The target is a DUF6950 domain-containing protein: MKHPDWEKRLVAVTERHLRTPCVWGEDDCLLTVADAIEAMTGTDHAADIRGKYKSKTGAYRLIKKRGYPDLASVLGSLFEGIPPAIAMRGDVGIYDSTAGYFTEYGFALKADDGLRFIPRTMVDKAFKVT

The starting antibody Fv, numbered sequentially along each chain: VH: QVQLQESGPGLVKPSETLSLTCTVSGFSIKNGDWHWVRQAPGKGLEWLGVIYPKGLTDYNTPFTSRLTISVDTSKNQFSLKLSSVTAADTAVYYCAREDDDYLDHWGQGTLVTVSS VL: EIVLTQSPDFQSVTPKEKVTITCRASQSISKFLHWYQQKPDQSPKLLIKHADKLESGIPSRFSGSGSGTDFTLTINSLEAEDAATYYCQQWLSTPMTFGQGTKLEIK

Predicted complex (target, then binder):
């Protein structure tokens, strides 16, 4: 369930990540989406994996230990899938097997030196954050 | 007390499939992460792969096309199949349980010789 | 792939001496480095986990130290039964890797 001021919290977390480099285990694409969800809902779905990997393959090892073959299946276990066309600010999704979240500036993805934003029409899968 | 024991044929012909089973006692196999590691005679340890809860796997890169690790929860066993073996696959094969990110329990090991 | 390089490959040692073995990782692995002992014709046995945590049942003469890329296993007063090959290991990144091993034998 989102906080009453979740929109302001989403803006704040987005600003925090905007120019934060990708560092696996600290500020990567998986943890960036987890941070956005936590900002909006108060729940950190990545609490038990933070700092426990140093690479992309290490991150995927940890989600496989939980029974998830990819990030789409992780998001699908937490939230209901929706067509990307109807996704709203604060929803999450998948582009090219990478997790991201919807903002008023586009679909936010963690890149090497911060966030980049792509058009929502490019998103492969979307999930409603509630 | 957790115990692991490897079983299977000690001799395999070249080009055939090496097949081993690890029997786990004292711990439910569905709750753990299970590894295969091998050691060629006089050589070091080589990680082969792991099977996670719910059947997902990771394999060491040289083995991705030849290796299958599977689990049989009804028998509390996991297994290894390595296809198209050569003399280079001659080794002692160990099964092991992961705790956190280290291997805290190992089987006794079983020597598999690949020879005509 | 994270490569672990041990030093020395081989060491002949006298009982009661202090022995050190090093493991260097090709990139930082924080404290996620583990040590195993393998006696002849036996399975590996976990000695040290997370660089410096002694596994239950392991004699206190064994200790570990290090963080980042450089790690040390120390045997403070070597006993004859410590003649074995020692391996370091990491599992922060796939594949899991081991050092090439360090063989200790008694003079």
């Amino acid at each position: 369930m989102k906080h009453p001021d979740w929109e302001k919290r989403l803006v704040a977390v987005t600003e925090r990540h905007l120019r934060t480099p990708c560092v696996w285990g600290e500020d990567d694409c998986l943890l960036t989406v987890a941070d956005a969800i936590e900002a909006m809902t108060g729940t950190d779905h990545a609490a038990d994996i933070r700092g426990k990997y140093k690479s992309k393959t290490g991150a995927y090892r940890l989600i496989k230990k939980r029974g998830y073959p990819d990030l789409a299946s992780v998001l699908g276990s937490l939230f209901e899938g929706i067509p990307p066309a109807i996704a709203m600010r604060g929803d999450v999704g998948i582009y090219d097997s990478t997790a991201g979240y919807f903002t008023e500036y586009g679909f936010a993805l963690k890149a090497d030196d911060g966030l980049r934003f792509i058009p929502r029409t490019m998103v492969d899968k979307a999930f409603k954050v509630t | 007390q957790v115990q692991l024991q490897e079983s299977g044929p000690g001799l395999v012909k070249p080009s055939e499939t090496l097949s081993l089973t690890c029997t786990v006692s004292g711990f439910s196999i569905k709750n753990g992460d299970w590894h295969w590691v091998r050691q060629a005679p006089g050589k070091g340890l080589e990680w082969l792969g792991v099977i996670y809860p719910k059947g997902l796997t990771d394999y060491n890169t040289p083995f991705t096309s030849r290796l299958t690790i599977s689990v049989d929860t009804s028998k509390n066993q996991f297994s290894l199949k390595l296809s198209s073996v050569t003399a280079a696959d001659t080794a002692v094969y160990y099964c092991a349980r992961e705790d956190d990110d280290y291997l805290d329990h190992w089987g006794q090991g079983t020597l598999v010789t690949v020879s005509s | 792939e994270i490569v672990l390089t041990q030093s020395p490959d081989f060491q002949s040692v006298t009982p009661k001496e202090k022995v050190t073995i090093t493991c260097r990782a090709s990139q930082s692995i924080s404290k996620f480095l583990h040590w195993y002992q393998q006696k002849p014709d036996q399975s590996p046995k976990l000695l040290i986990k997370h660089a410096d945590k002694l596994e239950s049942g392991i004699p206190s003469r064994f200790s570990g130290s290090g963080s980042g890329t450089d790690f040390t296993l120390t045997i403070n007063s070597l006993e004859a039964e410590d003649a074995a090959t020692y391996y370091c290991q990491q599992w922060l990144s796939t594949p899991m890797t081991f050092g090439q091993g360090t063989k200790l034998e008694i003079k």

All structures here, and all calls on whether a mutation strengthens, weakens or preserves binding, are computed rather than measured.

## Mutant 1: heavy 56

With heavy p.Leu56Ala, predicted binding weakens sharply. Heavy Leu56, in CDR-H2, lies against target Lys64, Gly67, Tyr68 and Pro69, where a helix runs into a loop. The alanine mutant yields no reliable model of the complex, plausibly because a methyl group cannot cover the surface that leucine buries. The starting design stays.

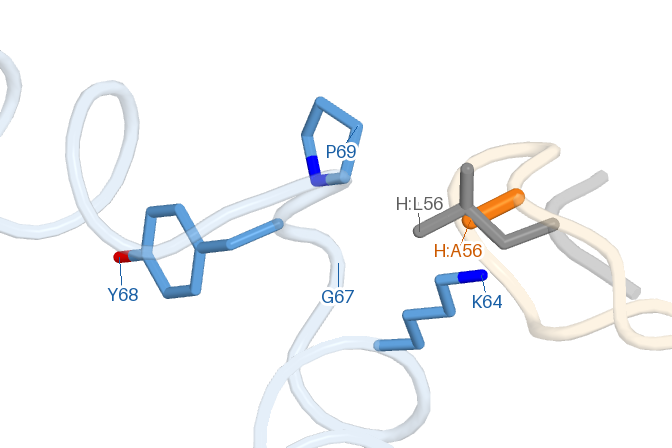
Heavy p.Leu56Ala beside target Lys64, Gly67, Tyr68 and Pro69, with the old side chain gray, the new one orange and target residues blue. In every panel, a dashed line is a polar contact in that particular model; the description keeps to bonds found in a majority of the models.

## Mutant 2: heavy 101

Under heavy p.Asp101Gln, modelled affinity for the target goes up. This CDR-H3 position only grazes target Arg61, before and after, and heavy Glu98 loses its salt bridge to target Lys65, so the contacts don't explain the gain. The glutamine is carried forward.

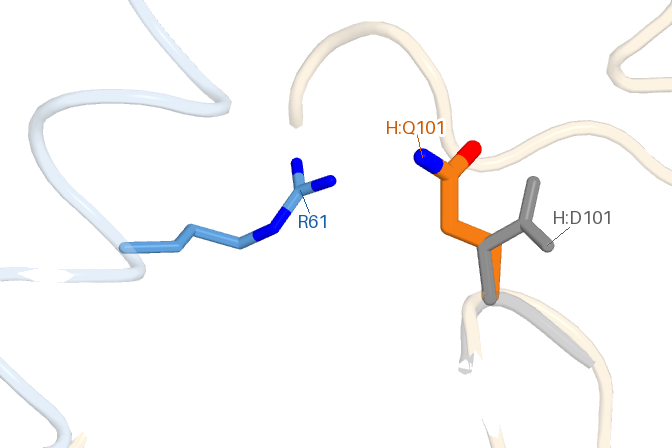
Heavy p.Asp101Gln near target Arg61, with the old binder laid onto the new pose.

## Mutant 3: heavy 101, light 32 and 91

Given heavy p.Gln101Asn and light p.Phe32Glu/p.Trp91Val, the Fv is predicted to bind about as before. Heavy Asn101 hydrogen-bonds to target Arg61, and heavy Glu98 gains salt bridges to target Arg61 and Lys65. However, light Glu32 in CDR-L1 gives up the phenylalanine's contact with target Lys54. Light Val91 in CDR-L3 still rests on target Arg61 but lacks the earlier backbone hydrogen bond. Gains and losses may cancel, and none of the three is kept.

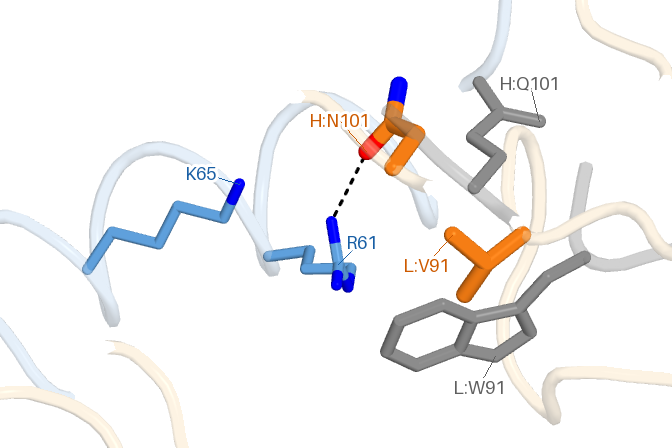
Light p.Trp91Val and heavy p.Gln101Asn with target Arg61 and Lys65.

## Mutant 4: heavy 29, light 91 and 94

If heavy p.Ile29Val and light p.Trp91Ile/p.Thr94Pro are engineered in, the target is expected to find the Fv a tighter partner. Light Thr94 only skims target Thr57 and Arg61, whereas proline nestles against both and makes a backbone hydrogen bond to that threonine. Its rigid ring may help shape CDR-L3. Light Ile91 keeps the packing on target Arg61 without the backbone hydrogen bond, and heavy position 29 has no lasting contact either way.

Elsewhere, heavy Thr57 gains a backbone hydrogen bond to target Lys64, and heavy Glu98 gains both salt bridges. Light Phe32 leaves target Lys54, and light Leu92 loses a backbone hydrogen bond to target Ser55. The credit can't be divided, and all three mutations go forward.

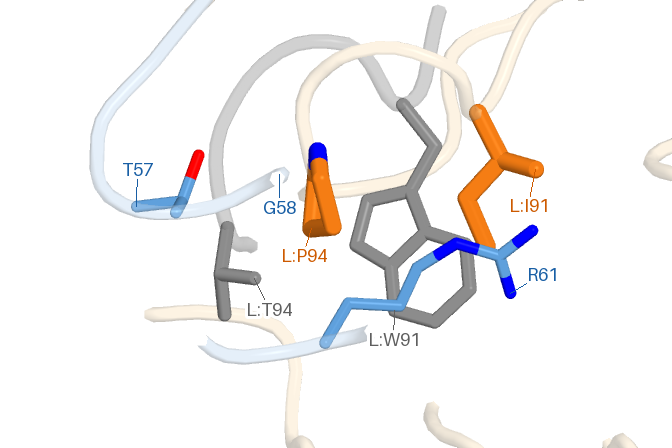
Light p.Trp91Ile/p.Thr94Pro with target Thr57, Gly58 and Arg61.

## Mutant 5: heavy 101

In the modelling, heavy p.Gln101Trp appears to compromise binding. Glutamine hardly reaches target Arg61, while tryptophan leans on both it and target Lys52. Light Leu92 also picks up target Lys52 and Tyr53, and light Pro94 picks up target Gly58. These added contacts don't explain the decline, though accommodating the large indole may have a cost. Glutamine stays.

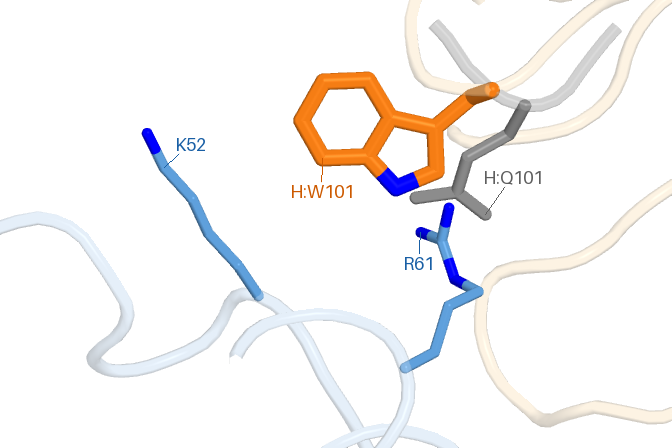
Heavy p.Gln101Trp with target Lys52 and Arg61.

## Mutant 6: heavy 53, light 91 and 92

With heavy p.Pro53Ser and light p.Ile91Trp/p.Leu92Phe, predicted binding ranks far below that of the best design so far. Light Trp91 recovers its backbone hydrogen bond to target Arg61, and light Phe92 spreads across target Lys52, Tyr53 and Lys54, where leucine meets only the last. Heavy position 53 remains at the fringe of target Lys65. But heavy Thr57 loses its bond to target Lys64, and heavy Glu98 its bridge to target Arg61. Perhaps the two aromatics shift the Fv at the heavy chain's expense. The set is dropped.

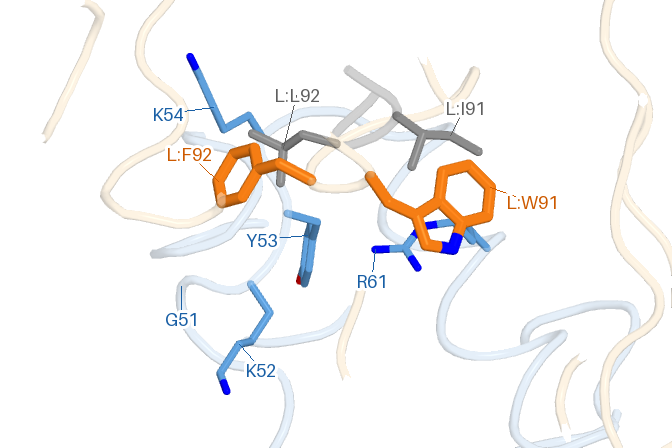
Light p.Ile91Trp/p.Leu92Phe with target Gly51 through Lys54 and Arg61.

## Mutant 7: heavy 53

With heavy p.Pro53Ser alone, computed binding improves. Proline brushes target Lys65 and serine makes no sustained contact, but neighbouring heavy Lys54 now reaches target Arg66. Removing the ring may let CDR-H2 settle more comfortably. This also points to the light-chain pair as the trouble in mutant 6. Serine is carried forward.

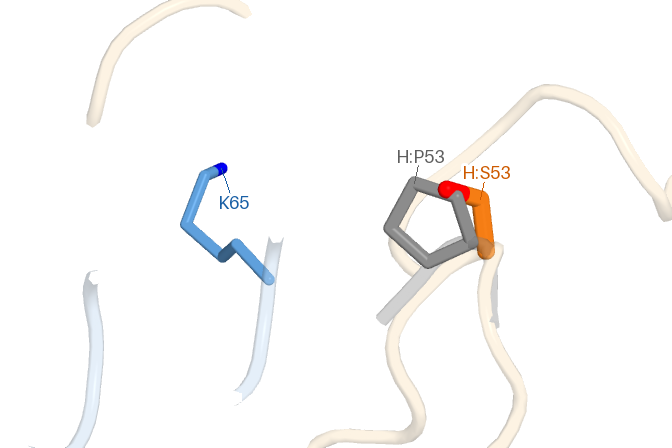
Heavy p.Pro53Ser near target Lys65.

## Mutant 8: light 32

Under light p.Phe32Gly, predicted affinity holds steady. By now light Phe32 has no stable hold on the target, and glycine has none either, so the ring looks dispensable here. With no gain, phenylalanine stays.

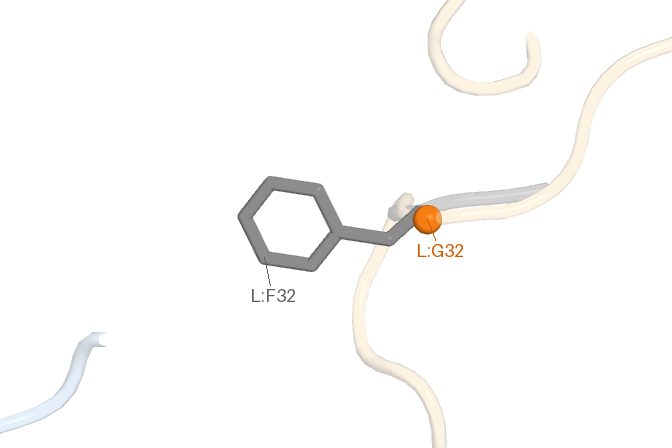
Light p.Phe32Gly, with no target residue close enough to draw.

## Mutant 9: heavy 52 and 54, light 93

Carrying heavy p.Tyr52Glu/p.Lys54His and light p.Ser93Leu, the Fv is expected to bind far less readily. Beforehand, heavy Tyr52 lies across target Arg61, Lys64 and Lys65, heavy Lys54 meets target Arg66 and Gly67, and light Ser93 hydrogen-bonds to target Ser55. Afterwards, the Fv can't be placed with confidence. Glutamate complements the basic helix in charge but offers no ring for its long side chains to rest on, and leucine lacks serine's hydroxyl. Any of the three mutations could be responsible, and none is kept.

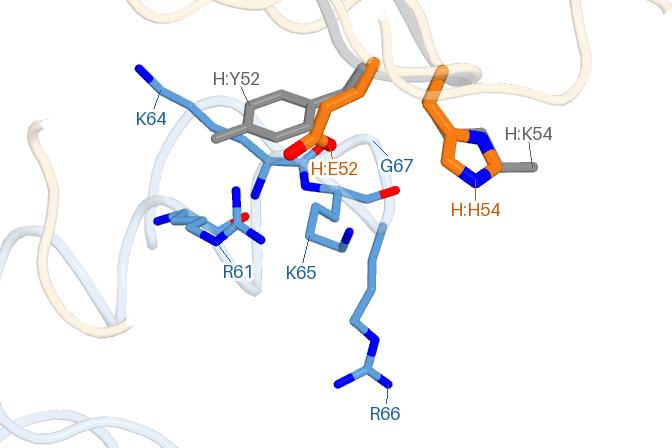
Heavy p.Tyr52Glu/p.Lys54His laid onto the earlier design's pose, with target Arg61 and Lys64 through Gly67.

## Mutant 10: heavy 56 and 58, light 92

If heavy p.Leu56Arg/p.Asp58Trp and light p.Leu92Glu are introduced, the Fv is predicted to be a much looser partner. No dependable complex emerges. The mutations replace the leucine covering target Gly67 through Pro69, the aspartate paired with target Lys64, and the leucine against target Lys54. Adding a positive charge and removing a negative one near target Lys64 is probably unfavourable, though the effects can't be separated. All are discarded.

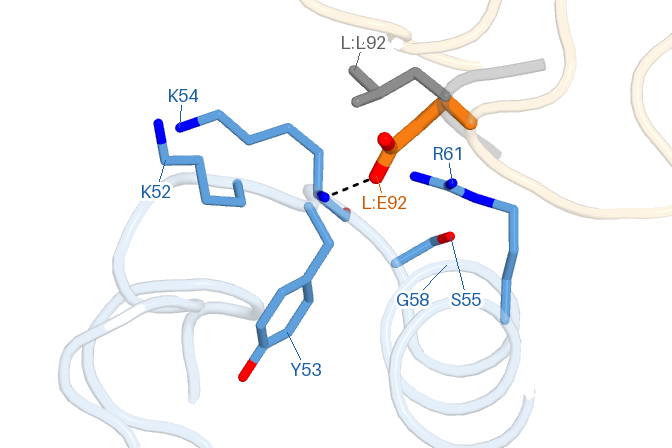
Light p.Leu92Glu with target Lys52 through Ser55, Gly58 and Arg61.

## Mutant 11: light 29

By the computation, light p.Ile29Val appears neutral. Neither residue at this CDR-L1 position engages the target consistently, which is probably why losing one carbon matters little. Isoleucine stays.

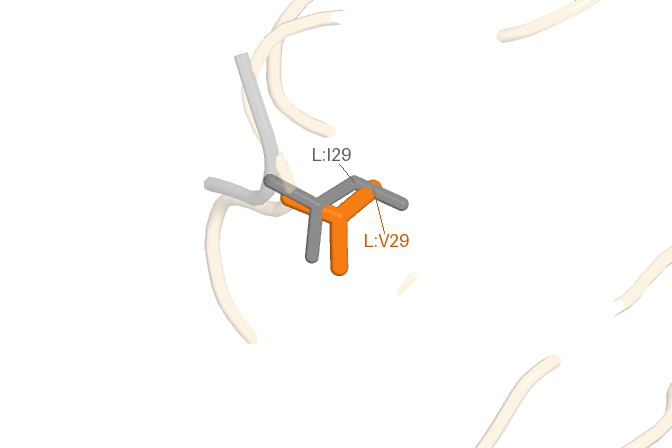
Light p.Ile29Val, with no target residue within drawing range.

## Mutant 12: light 28, 30 and 94

With light p.Ser28Glu/p.Ser30Gln/p.Pro94His, modelled binding falls far below that of the best design so far. Light positions 28 and 30 remain marginal contacts near target Lys54. Light His94 still touches target Thr57 but loses proline's backbone hydrogen bond to it and the packing against target Arg61. That makes histidine the likeliest cause, though it isn't tested alone. The set is dropped.

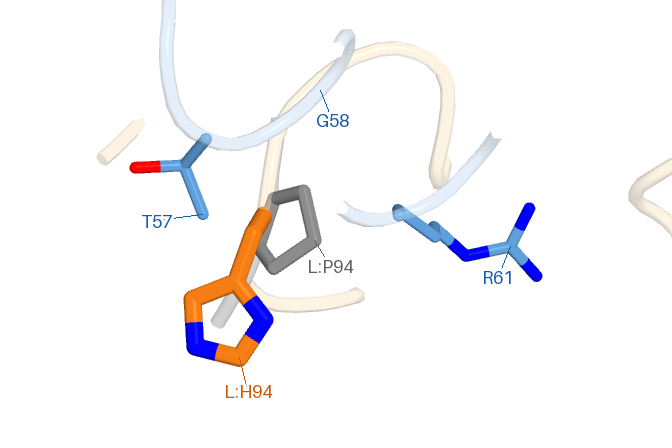
Light p.Pro94His with target Thr57, Gly58 and Arg61.

## Mutant 13: heavy 30

With heavy p.Lys30Ser, predicted binding holds steady. This CDR-H1 position makes no persistent contact in either form, so its charge seems unimportant even against such a basic site. Lysine stays.

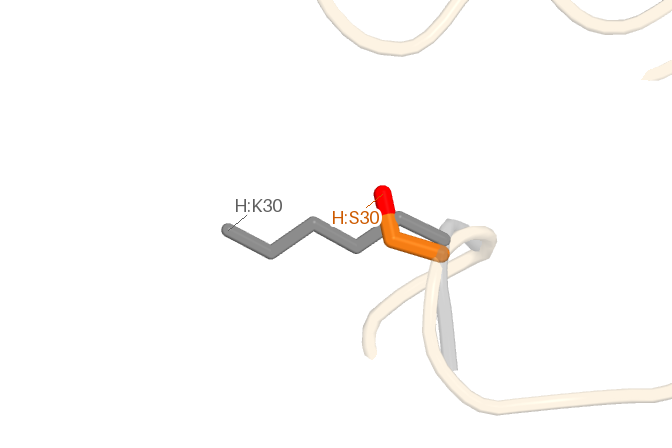
Heavy p.Lys30Ser, with no target residue near enough to show.

## Mutant 14: heavy 54, light 92 and 94

Under heavy p.Lys54Arg and light p.Leu92Ser/p.Pro94Asn, computed affinity goes down steeply. Heavy Arg54 preserves the contacts with target Arg66 and Gly67. Light Ser92 only skims target Lys54 and its surroundings, and light Asn94 keeps the backbone hydrogen bond but loses the packing on target Thr57 and Arg61. New contacts to target Lys52, from heavy Gln101 and light Phe32, evidently don't compensate. Lost nonpolar packing in CDR-L3 is a reasonable explanation, and nothing is carried forward.

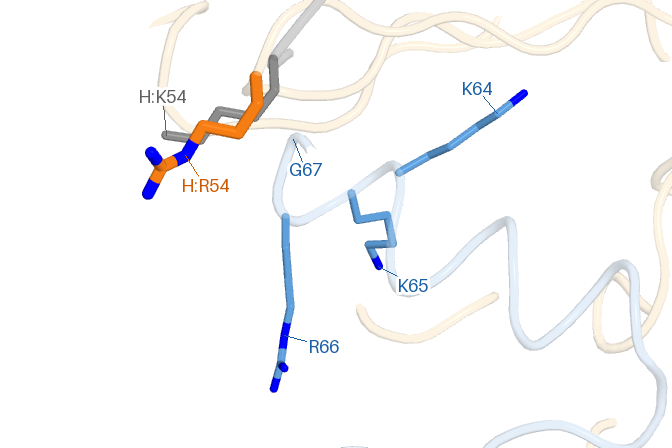
Heavy p.Lys54Arg with target Lys64 through Gly67.

## Mutant 15: heavy 56

Bearing heavy p.Leu56Lys, the Fv is predicted to bind much less readily. Leucine's fit against target Lys64 and the following loop gives way to an uncertain placement. Lysine has the reach that alanine lacks, but would put a positive charge beside another. Together with the alanine and arginine mutants, this suggests the position needs both bulk and hydrophobicity. Leucine stays.

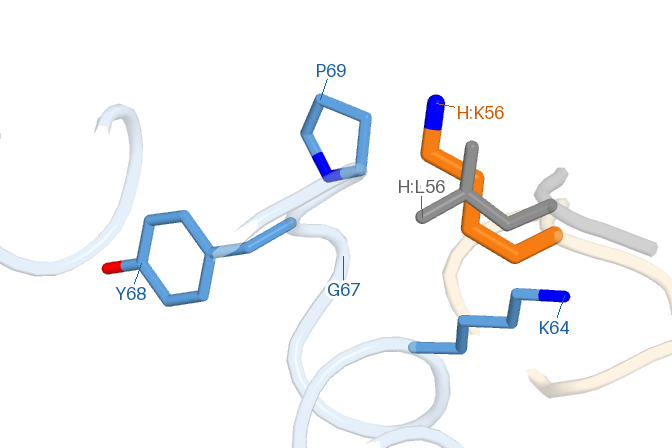
Heavy p.Leu56Lys with target Lys64, Gly67, Tyr68 and Pro69.

## Mutant 16: heavy 98

If heavy p.Glu98Gln is engineered in, the target is expected to find the Fv a far looser partner. Heavy Glu98 in CDR-H3 forms salt bridges with target Arg61 and Lys65, and the mutant has no convincing bound arrangement. Glutamine is nearly the same size and can still hydrogen-bond, so the negative charge is probably what counts. Glutamate stays.

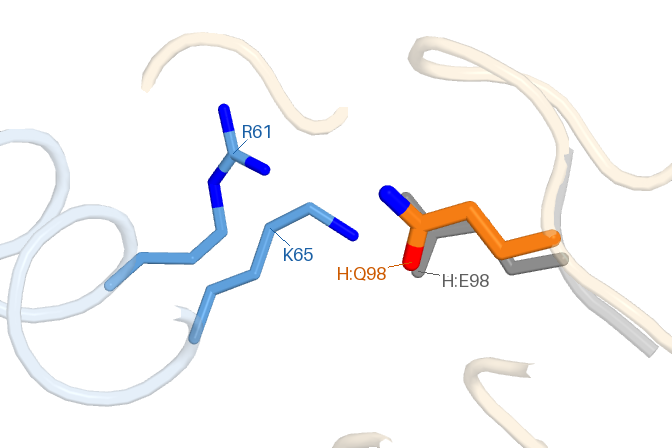
Heavy p.Glu98Gln with target Arg61 and Lys65.

## What the predictions favour

The best design overall is mutant 7, carrying heavy p.Ile29Val/p.Pro53Ser/p.Asp101Gln and light p.Trp91Ile/p.Thr94Pro. It is predicted to bind far better than the start, with a confidently modelled interface.

Its sequence: VH: QVQLQESGPGLVKPSETLSLTCTVSGFSVKNGDWHWVRQAPGKGLEWLGVIYSKGLTDYNTPFTSRLTISVDTSKNQFSLKLSSVTAADTAVYYCAREDDQYLDHWGQGTLVTVSS VL: EIVLTQSPDFQSVTPKEKVTITCRASQSISKFLHWYQQKPDQSPKLLIKHADKLESGIPSRFSGSGSGTDFTLTINSLEAEDAATYYCQQILSPPMTFGQGTKLEIK

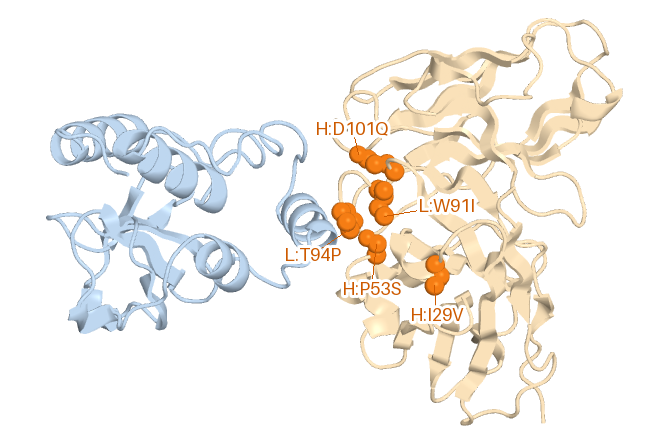
The whole final complex, with the target pale blue, the binder pale orange and side chains that differ from the start as orange spheres.

The predictions favour acidic side chains facing the target's basic helix: heavy Glu98 for target Arg61 and Lys65, heavy Asp33 for target Lys65, and heavy Asp58 for target Lys64. Alongside these, they favour an aromatic ring at heavy Tyr52 and a sizeable aliphatic group at heavy Leu56. Heavy Glu98 and Leu56 have the firmest support, since each is mutated alone.

In CDR-L3, the preferred combination is moderately sized nonpolar residues at light Ile91, Leu92 and Pro94, with light Ser93 hydrogen-bonding to target Ser55, though this evidence comes from combined mutations. At the margins, serine beats proline at heavy 53, and glutamine beats aspartate and tryptophan at heavy 101.

The models argue against shrinking heavy Leu56 or making it basic, neutralising heavy Glu98, and probably replacing light Pro94. They also discourage adding large aromatics just to gain contacts, since mutants 5 and 6 both reach new target residues yet are predicted to bind less well.